# Tracing side-chain replacements in an antibody Fv against YabP

The target was the sporulation protein YabP from Clostridia.

Target sequence: MPAKEPEPKKIVKDVPHTVVMQNRERMTITGVNDVESFNEEIISVSTSVGYVIVKGTGLHINKLSLDDGELMVEGYIDGLNYTDKIDSHGKTSGFLGKMFK

Starting Fv, with heavy (H:) and light (L:) chains each numbered sequentially: VH: QVQLVQSGSELKKPGASVKVSCKASGYISEYTTINWVRQAPGQGLEWMGWIYVDTGKPTYAQGFTGRFVFSLDTSVSTAYLQISSLKAEDTAVYYCARRELFNPETGKPSMGMDVWGQGTTVTVSS VL: DIQMTQSPSTLSASVGDRVTITCRASQSVRTFLAWYQQKPGKAPKLLIYKAKRLQSGVPSRFSGSGSGTEFTLTISSLQPDDFATYYCQQLSSSPLTFGQGTKLEIK

In silico complex, binder last:
């Protein structure tokens, strides 16, 4: 069988994963391996402790340093979730599927 | 396995309105935008904006903030592009395309616009 | 707005040739760049995302490289099915602008 995806690559040895939120307008994340994707409402981040989703409005990346493992996001931040067990079991097709999470 | 099926071609007169549909089949996650892309005859691709499936909130490119409206009807898994006060320069093929910002099963990065509708030709002539 | 400029606008090549198409951004888009193939009368098809990741089902003769402001799409050995128009698109900031396209023609 095909191998599982490799674990996130460790970029910064001595920087732990932290998240600092200021006024829901700025979020600094450390322990960052890569930013996987983003737009103004969703930023998907690979970190040393797993994948992280930042949701908000008017989001943009102010700073990204993979050498330091640091990401700074600005905008209006609604929240941050770690993606454990995003279960697709029992989901319906189309747009309706999103409503049963 | 996701497909986007668009409504058929439209022939319109200047000043009329048109509503293009884009019906999704298959799983569409909360991390998905439906993008609209215009291609005028003999021209390249032009991003018009997107609508966020989770909230129904549209974002428009600057040239598309007036007569162009994106909407969703989640009960029929369909996104819409409405163009009012049609002008001859609106003659184009209009595509819808999915962009998944995050795949919750794999954590994979953005796939780009990986699923496209077949396109809807809107012709505006007097 | 980030301007995406492709070169060349038109490229003539023969089956078996190695082909390189360039895309330049007016400011850094980091790695958030995609490449699409479009044949006449058809929707675009995603080839490469995040600058260098190959989309599932795309032949391995296609590859992408670059980061920041300069990117390339390479076809290592051109096949008859590869004659099409190619677009880059930046996905770093709205508006998600496309390059003007590169038409790849049979020599």
């Amino acid at each position: 069988m095909p191998a599982k995806e490799p674990e996130p690559k460790k970029i910064v040895k001595d920087v732990p994963h932290t998240v600092v939120m200021q006024n829901r307008e700025r979020m600094t994340i450390t322990g960052v391996n890569d930013v996987e994707s983003f737009n103004e409402e969703i930023i998907s981040v690979s970190t040393s402790v797993g994948y992280v989703i930042v949701k908000g409005t008017g989001l943009h990346i102010n700073k990204l340093s993979l050498d330091d493992g640091e990401l700074m996001v600005e905008g209006y931040i609604d929240g941050l979730n770690y993606t454990d067990k995003i279960d697709s079991h029992g989901k319906t097709s189309g747009f309706l599927g999103k409503m049963f999470k | 396995q996701v497909q986007l099926v668009q409504s058929g071609s439209e022939l319109k007169k200047p000043g009329a309105s048109v509503k293009v549909s884009c019906k999704a089949s298959g799983y569409i996650s909360e991390y998905t935008t439906i993008n609209w892309v215009r291609q005028a005859p003999g021209q390249g691709l032009e991003w018009m904006g997107w609508i966020y499936v989770d909230t129904g909130k549209p974002t428009y490119a600057q040239g598309f903030t007036g007569r162009f409206v994106f909407s969703l009807d989640t009960s029929v898994s369909t996104a819409y592009l409405q163009i009012s006060s049609l002008k001859a320069e609106d003659t184009a093929v209009y595509y819808c395309a999915r962009r998944e910002l995050f795949n919750p099963e794999t954590g994979k990065p953005s796939m780009g616009m990986d699923v496209w509708g077949q396109g809807t030709t809107v012709t505006v002539s007097s | 707005d980030i301007q995406m400029t492709q070169s060349p606008s038109t490229l003539s090549a023969s089956v078996g040739d190695r082909v390189t198409i360039t895309c330049r951004a007016s400011q850094s888009v980091r790695t958030f760049l995609a490449w699409y193939q479009q044949k006449p009368g058809k929707a675009p098809k995603l080839l490469i995302y995040k600058a260098k990741r190959l989309q599932s089902g795309v032949p391995s003769r296609f590859s992408g490289s670059g980061s920041g402001t300069e990117f390339t799409l390479t076809i290592s050995s051109l096949q008859p099915d590869d004659f099409a128009t190619y677009y880059c698109q930046q996905l770093s900031s709205s508006p998600l602008t496309f390059g003007q396209g590169t038409k790849l023609e049979i020599k």

All structures and binding effects here were computed predictions, not measurements.

## 1. H:L101->Q/L:R30->L

The interaction made by the H:L101->Q/L:R30->L mutant was predicted to lose strength against the starting design, the first baseline. H:L101, in CDR-H3, had rested against target F38, N39 and I42 and made a backbone hydrogen bond to S37. L:R30, in CDR-L1, had lain against target I61 and L64. The mutant could not be placed reliably. Polar glutamine may have suited the partly nonpolar patch poorly, but the two effects were not separated. Neither replacement was kept.

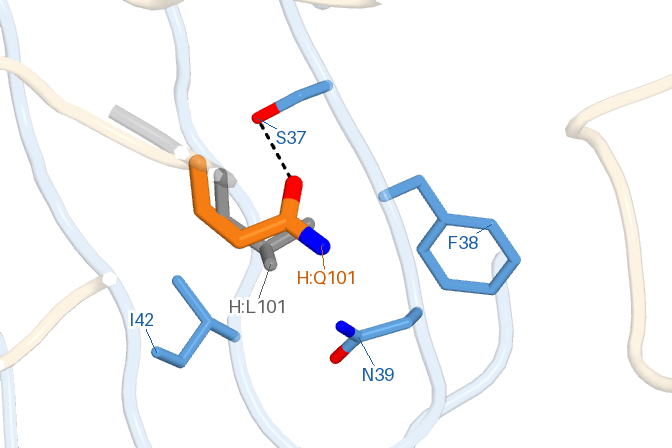
H:L101->Q beside target S37, F38, N39 and I42, with the old side chain gray, the new one orange and target residues blue. Dashes in these pictures mark polar contacts in a single prediction; only those that persist from model to model count as bonds in the text.

## 2. H:G107->L

For the H:G107->L mutant, the predicted strength of binding grew. Glycine at this CDR-H3 position had only grazed target Y51, whereas leucine packed against it. Covering the aromatic ring with a nonpolar side chain probably supplied the gain. This mutant became the baseline.

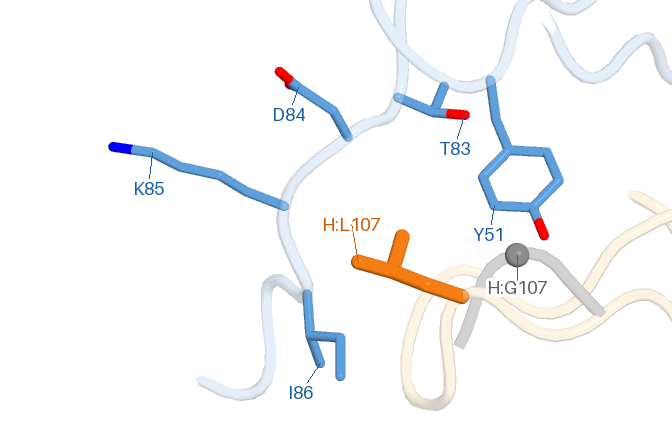
H:G107->L with target Y51 and the stretch from T83 to I86.

## 3. H:P104->V

Once H:P104->V was made, the binder was expected to grip the target far more loosely than the baseline did. The CDR-H3 proline had only brushed target I86, and the mutant had no dependable binding arrangement. So faint a contact did not explain the loss, although proline's rigidity may have supported the loop in this particular sequence. The baseline stood.

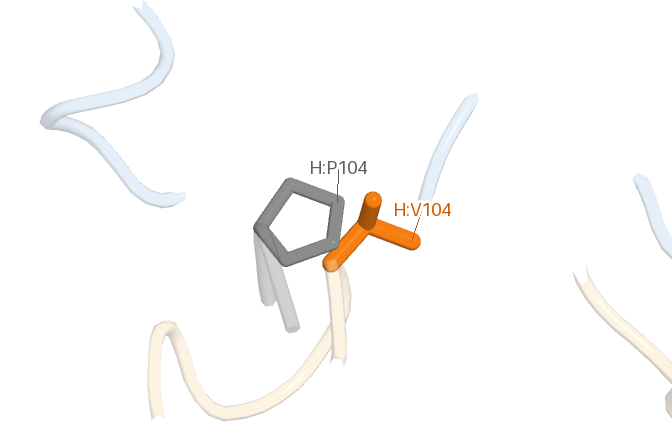
H:P104->V, with no target residue near enough to be drawn.

## 4. L:K50->D

When L:K50->D was modeled, the complex was destabilized. The CDR-L2 lysine had formed salt bridges with target D34 and E36 and a hydrogen bond to the V35 backbone. No reliable pose emerged for the mutant, plausibly because aspartate brought negative charge to an already acidic patch. Lysine stayed.

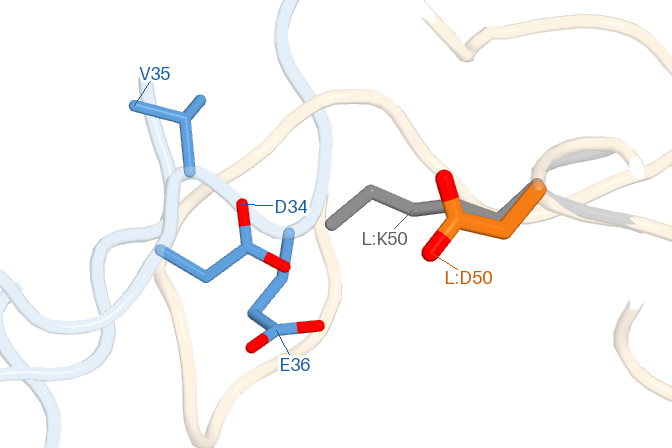
L:K50->D laid onto the earlier design's pose, beside target D34, V35 and E36.

## 5. H:M111->A/L:S92->E

With H:M111->A/L:S92->E in place, predicted binding rose. Shortening the CDR-H3 methionine removed its packing against target S37, while the CDR-L3 glutamate skimmed target F38 just as serine had. Elsewhere, L:R30 gained contact with target I61. The benefit may have been indirect and could not be assigned to either replacement. Both entered the baseline.

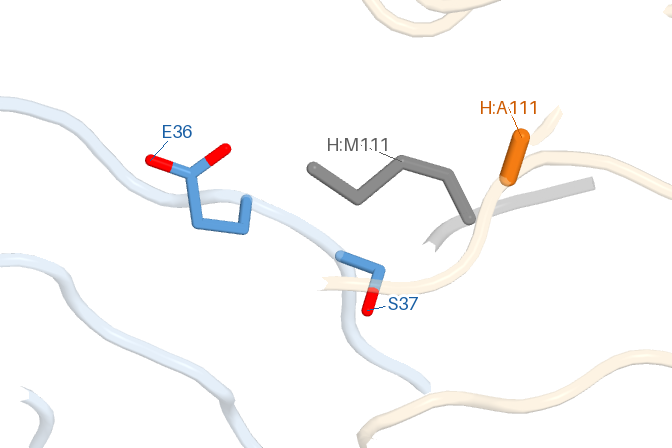
H:M111->A near target E36 and S37.

## 6. H:R99->Y

The modeled interaction of the H:R99->Y mutant lost strength against the baseline. The CDR-H3 arginine had hydrogen-bonded to the backbone of target F38, but tyrosine made only glancing contact with S37 and F38. A stiff ring probably could not reach where the flexible arginine had. A new salt bridge from H:D54 to target K55 did not compensate, and arginine was retained.

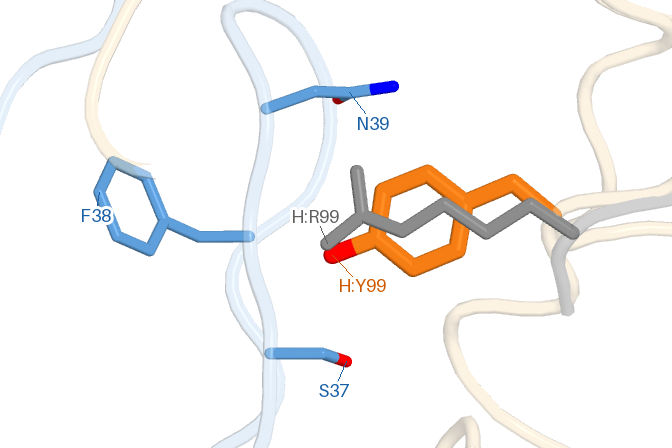
H:R99->Y beside target S37, F38 and N39.

## 7. H:L101->T/H:F102->L

For H:L101->T/H:F102->L, the computed strength of binding shrank sharply. H:L101 had contacted target S37, F38, N39 and I42, and its CDR-H3 neighbor H:F102 had covered target Y51, I53 and T83. The mutant found no convincing placement. Smaller side chains likely left this surface underfilled, though the share of each was unknown. Both were discarded.

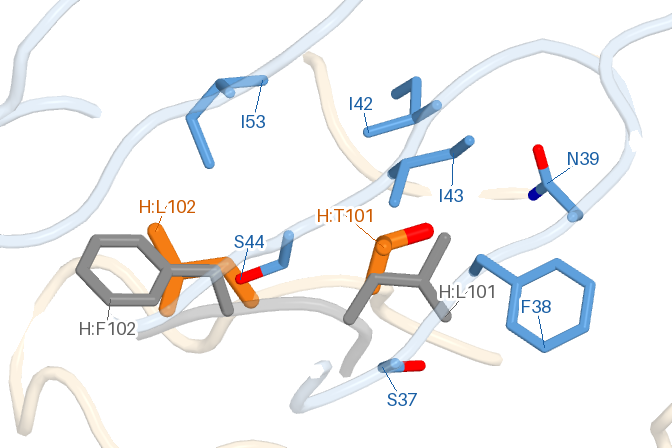
H:L101->T/H:F102->L among target S37, F38, N39, I42, S44 and I53.

## 8. L:R30->L/L:S94->N

Once L:R30->L/L:S94->N was made, the binder was predicted to hold the target more loosely. Leucine kept arginine's packing against target I61 but lost both the contact with L64 and the hydrogen bond to the I61 backbone. In CDR-L3, asparagine preserved serine's hydrogen bond to target E40. The loss of arginine's reach and polar tip was thus the likelier cause, though it was not isolated. The baseline was unchanged.

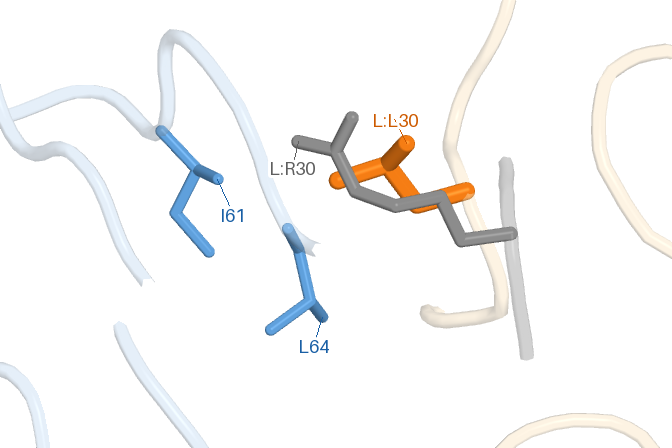
L:R30->L next to target I61 and L64.

## 9. H:Y52->M

When H:Y52->M was modeled, the complex was stabilized. Both CDR-H2 side chains lay against target I42, but the pose shifted. H:W50 gained contact with target E41, H:F102 reached S44, and H:R99 hydrogen-bonded to S37. Meanwhile, H:Y31 left target I42 and K55, and H:L101 lost its backbone bond to S37. Flexible methionine may have allowed a better overall fit, and it joined the baseline.

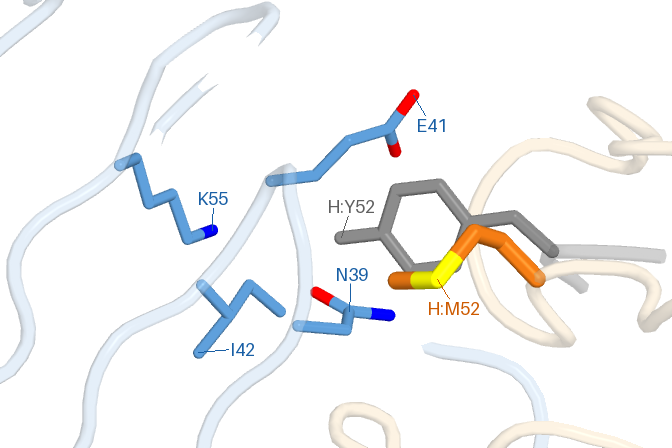
H:Y52->M with target N39, E41, I42 and K55.

## 10. H:Y27->L

With H:Y27->L in place, predicted binding stayed level. This CDR-H1 position traded target L96 for K101 as the pose moved. H:A24 and H:S77 picked up target F100, while L:S94 lost a backbone hydrogen bond to target E40. Gains and losses apparently balanced, and tyrosine remained.

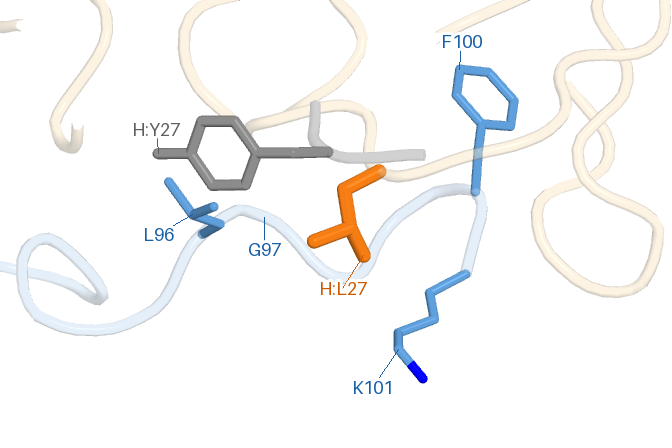
H:Y27->L near target L96, G97, F100 and K101.

## 11. H:D54->G/L:E92->N

The interaction made by H:D54->G/L:E92->N was predicted to keep roughly the baseline's strength. Neither residue at the CDR-H2 position held a stable target contact, and both light-chain residues merely grazed target F38. Elsewhere, H:K108 gained packing against target Y51 as H:F102 lost it. The two acidic side chains seemed dispensable here, but the replacements were not adopted.

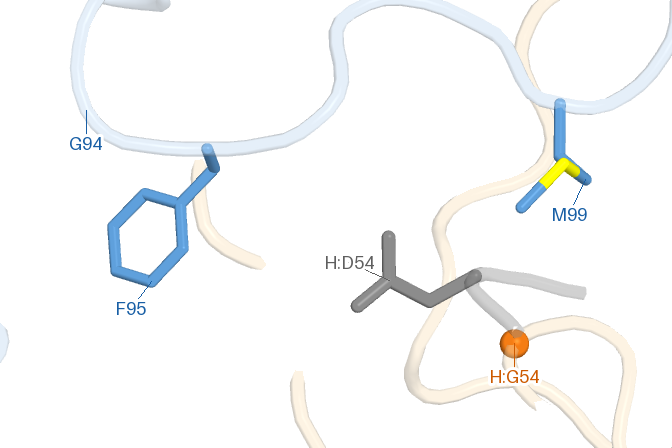
H:D54->G with target G94, F95 and M99.

## 12. H:T33->V/H:P104->V

For H:T33->V/H:P104->V, the predicted strength of binding grew. H:V33, in CDR-H1, skimmed target N39 as threonine had, and H:V104 brushed target I86 and K91 where proline had brushed K91. H:W50 moved from target E41 to E40, H:M52 gained E41 and H:A111 gained S37, although hydrogen bonds to target S37 and Y51 were lost.

H:P104->V alone had been strongly disfavored in mutant 3. Either H:T33->V or the replacements adopted in between could have accounted for the difference, and the contacts did not settle which. Both valines were carried forward.

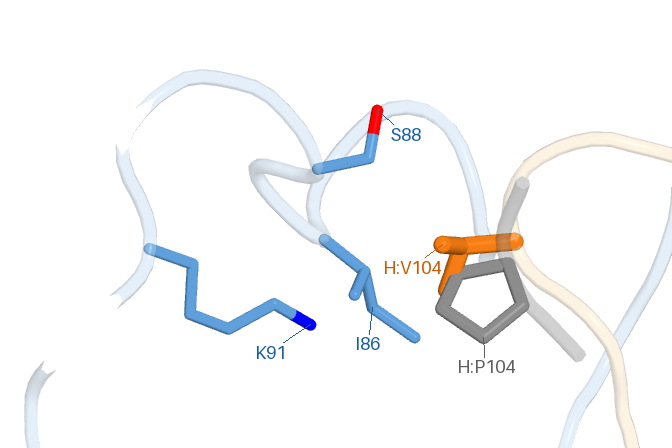
H:P104->V near target I86, S88 and K91.

## 13. H:G26->M/H:I28->Y

Once H:G26->M/H:I28->Y was made, the binder was expected to grip about as tightly as the baseline. H:I28 had rested against target M99 and F100, whereas neither new CDR-H1 residue engaged the target consistently. In the shifted pose, H:Y31 met target I42 and H:M52 met N39, perhaps offsetting the loss. The pair was not kept.

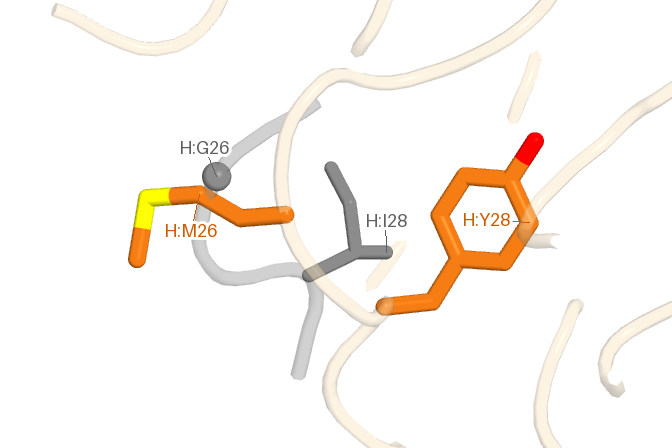
H:G26->M/H:I28->Y, with the old binder laid onto the new pose and no target residue close enough to show.

## 14. H:M52->Y

When the reversion H:M52->Y was modeled, the complex was destabilized. Tyrosine touched target E41 and I42 just as methionine had, but L:F32 lost contact with target I61. Together with mutant 9, this suggested that the bulky ring affected how the whole Fv sat. Methionine stayed.

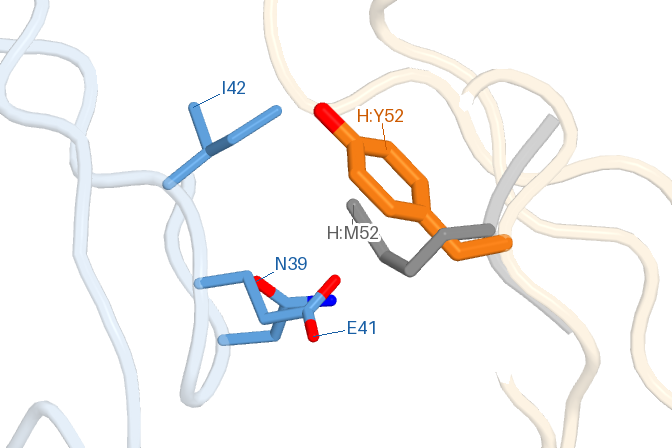
H:M52->Y beside target N39, E41 and I42.

## 15. H:L101->F/H:A111->R

With H:L101->F/H:A111->R in place, predicted binding fell steeply. Phenylalanine kept leucine's partners and added target S37 and a backbone hydrogen bond to S44, while arginine gave up alanine's contact with S37. The pose shifted, breaking the H:E30 salt bridge to target K55, the H:E100 backbone bond to S37 and the H:F102 contact with S44. Extra bulk at either CDR-H3 position may have displaced the binder. Both replacements were rejected.

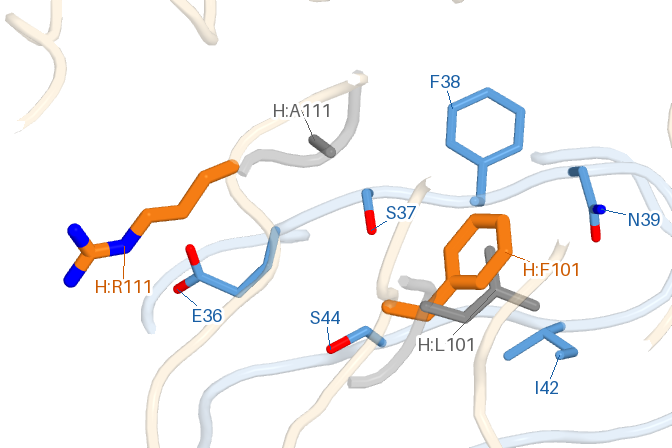
H:L101->F/H:A111->R among target E36, S37, F38, N39, I42 and S44.

## 16. H:E100->R

The computed interaction of the H:E100->R mutant lost a great deal of strength. The CDR-H3 glutamate had made a backbone hydrogen bond to target S37, which arginine scarcely reached, and H:A111 also lost S37. Because a backbone bond depends on loop geometry, the charge reversal may have acted by reshaping the loop. Glutamate was retained.

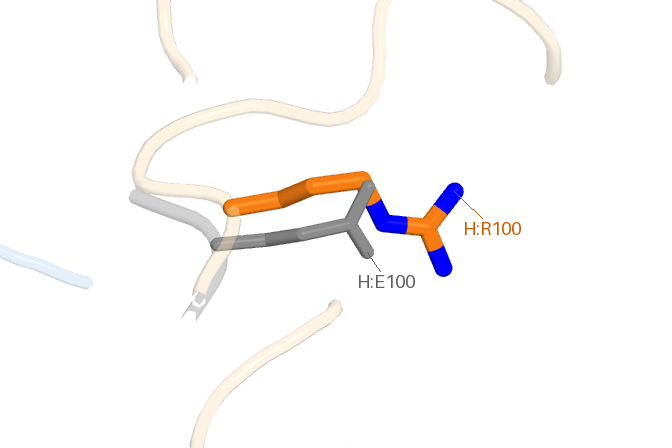
H:E100->R, with no target residue within drawing range.

## 17. H:L107->F/H:P109->S

For H:L107->F/H:P109->S, the modeled strength of binding shrank. Phenylalanine kept target Y51 and added D84, but serine only grazed target E36, against which proline had packed. H:E100 and H:A111 both lost their hold on target S37. A looser CDR-H3 without proline was one possible cause, though neither replacement was tested alone. The baseline stood.

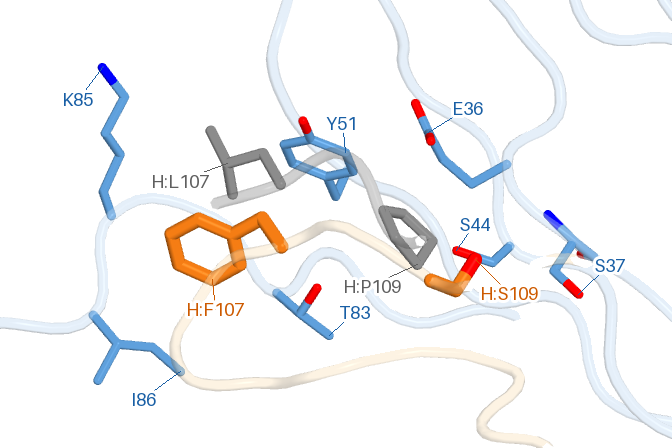
H:L107->F/H:P109->S with target E36, S37, S44, Y51 and T83.

## 18. H:Y27->M/H:G56->F

Once H:Y27->M/H:G56->F was made, the predicted grip roughly matched the baseline's. Methionine preserved tyrosine's contact with target L96, and the CDR-H2 phenylalanine, like glycine, made no lasting target contact. Both positions appeared tolerant, and neither replacement was adopted.

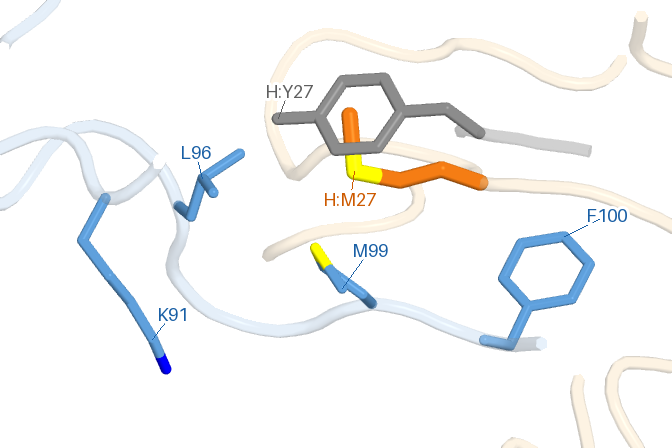
H:Y27->M near target K91, L96, M99 and F100.

## The final design and what the predictions favored

The best design was mutant 12, which carried H:T33->V/H:Y52->M/H:P104->V/H:G107->L/H:M111->A/L:S92->E. It was predicted to bind far better than the starting Fv, with a confidently modeled interface.

Final sequence: VH: QVQLVQSGSELKKPGASVKVSCKASGYISEYTVINWVRQAPGQGLEWMGWIMVDTGKPTYAQGFTGRFVFSLDTSVSTAYLQISSLKAEDTAVYYCARRELFNVETLKPSAGMDVWGQGTTVTVSS VL: DIQMTQSPSTLSASVGDRVTITCRASQSVRTFLAWYQQKPGKAPKLLIYKAKRLQSGVPSRFSGSGSGTEFTLTISSLQPDDFATYYCQQLESSPLTFGQGTKLEIK

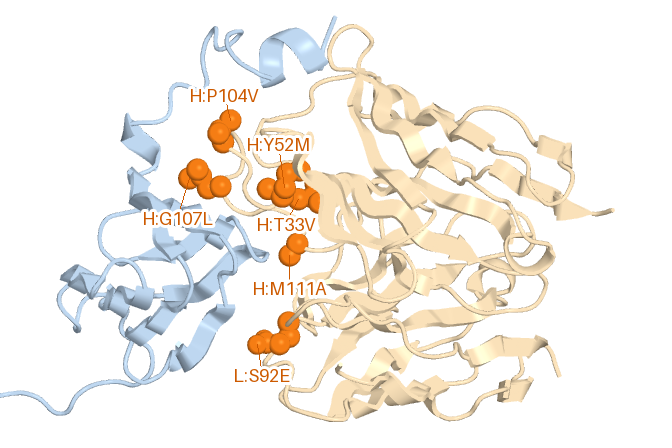
The final complex, with the target pale blue, the binder pale orange and side chains that differ from the start as orange spheres.

The predictions favored a CDR-H3 fitted closely to target residues S37 to S44 and nearby Y51 and I53. Nonpolar side chains supplied the packing: medium-sized H:L101 on F38 and I42, aromatic H:F102 on I53, and H:L107 on Y51. Beside them, H:R99 and H:E100 hydrogen-bonded to target F38 and S37.

Around this center, the favored design placed the basic L:K50 and L:R53 at the target's acidic D34 and E36 patch, a long hydrogen-bond donor at L:R30, and flexible methionine at H:M52. It also retained salt bridges from H:E30 to target K55 and from H:K57 to target E41, though neither position was varied.

The predictions disfavored reversing the charge of L:K50 or H:E100, putting tyrosine in place of H:R99 or H:M52, and every pair that altered H:L101, H:P109 or L:R30. The stretch from H:G26 to H:I28 tolerated change without benefit. H:V104 was favored only alongside the other retained replacements, so its value could not be assumed in a different background.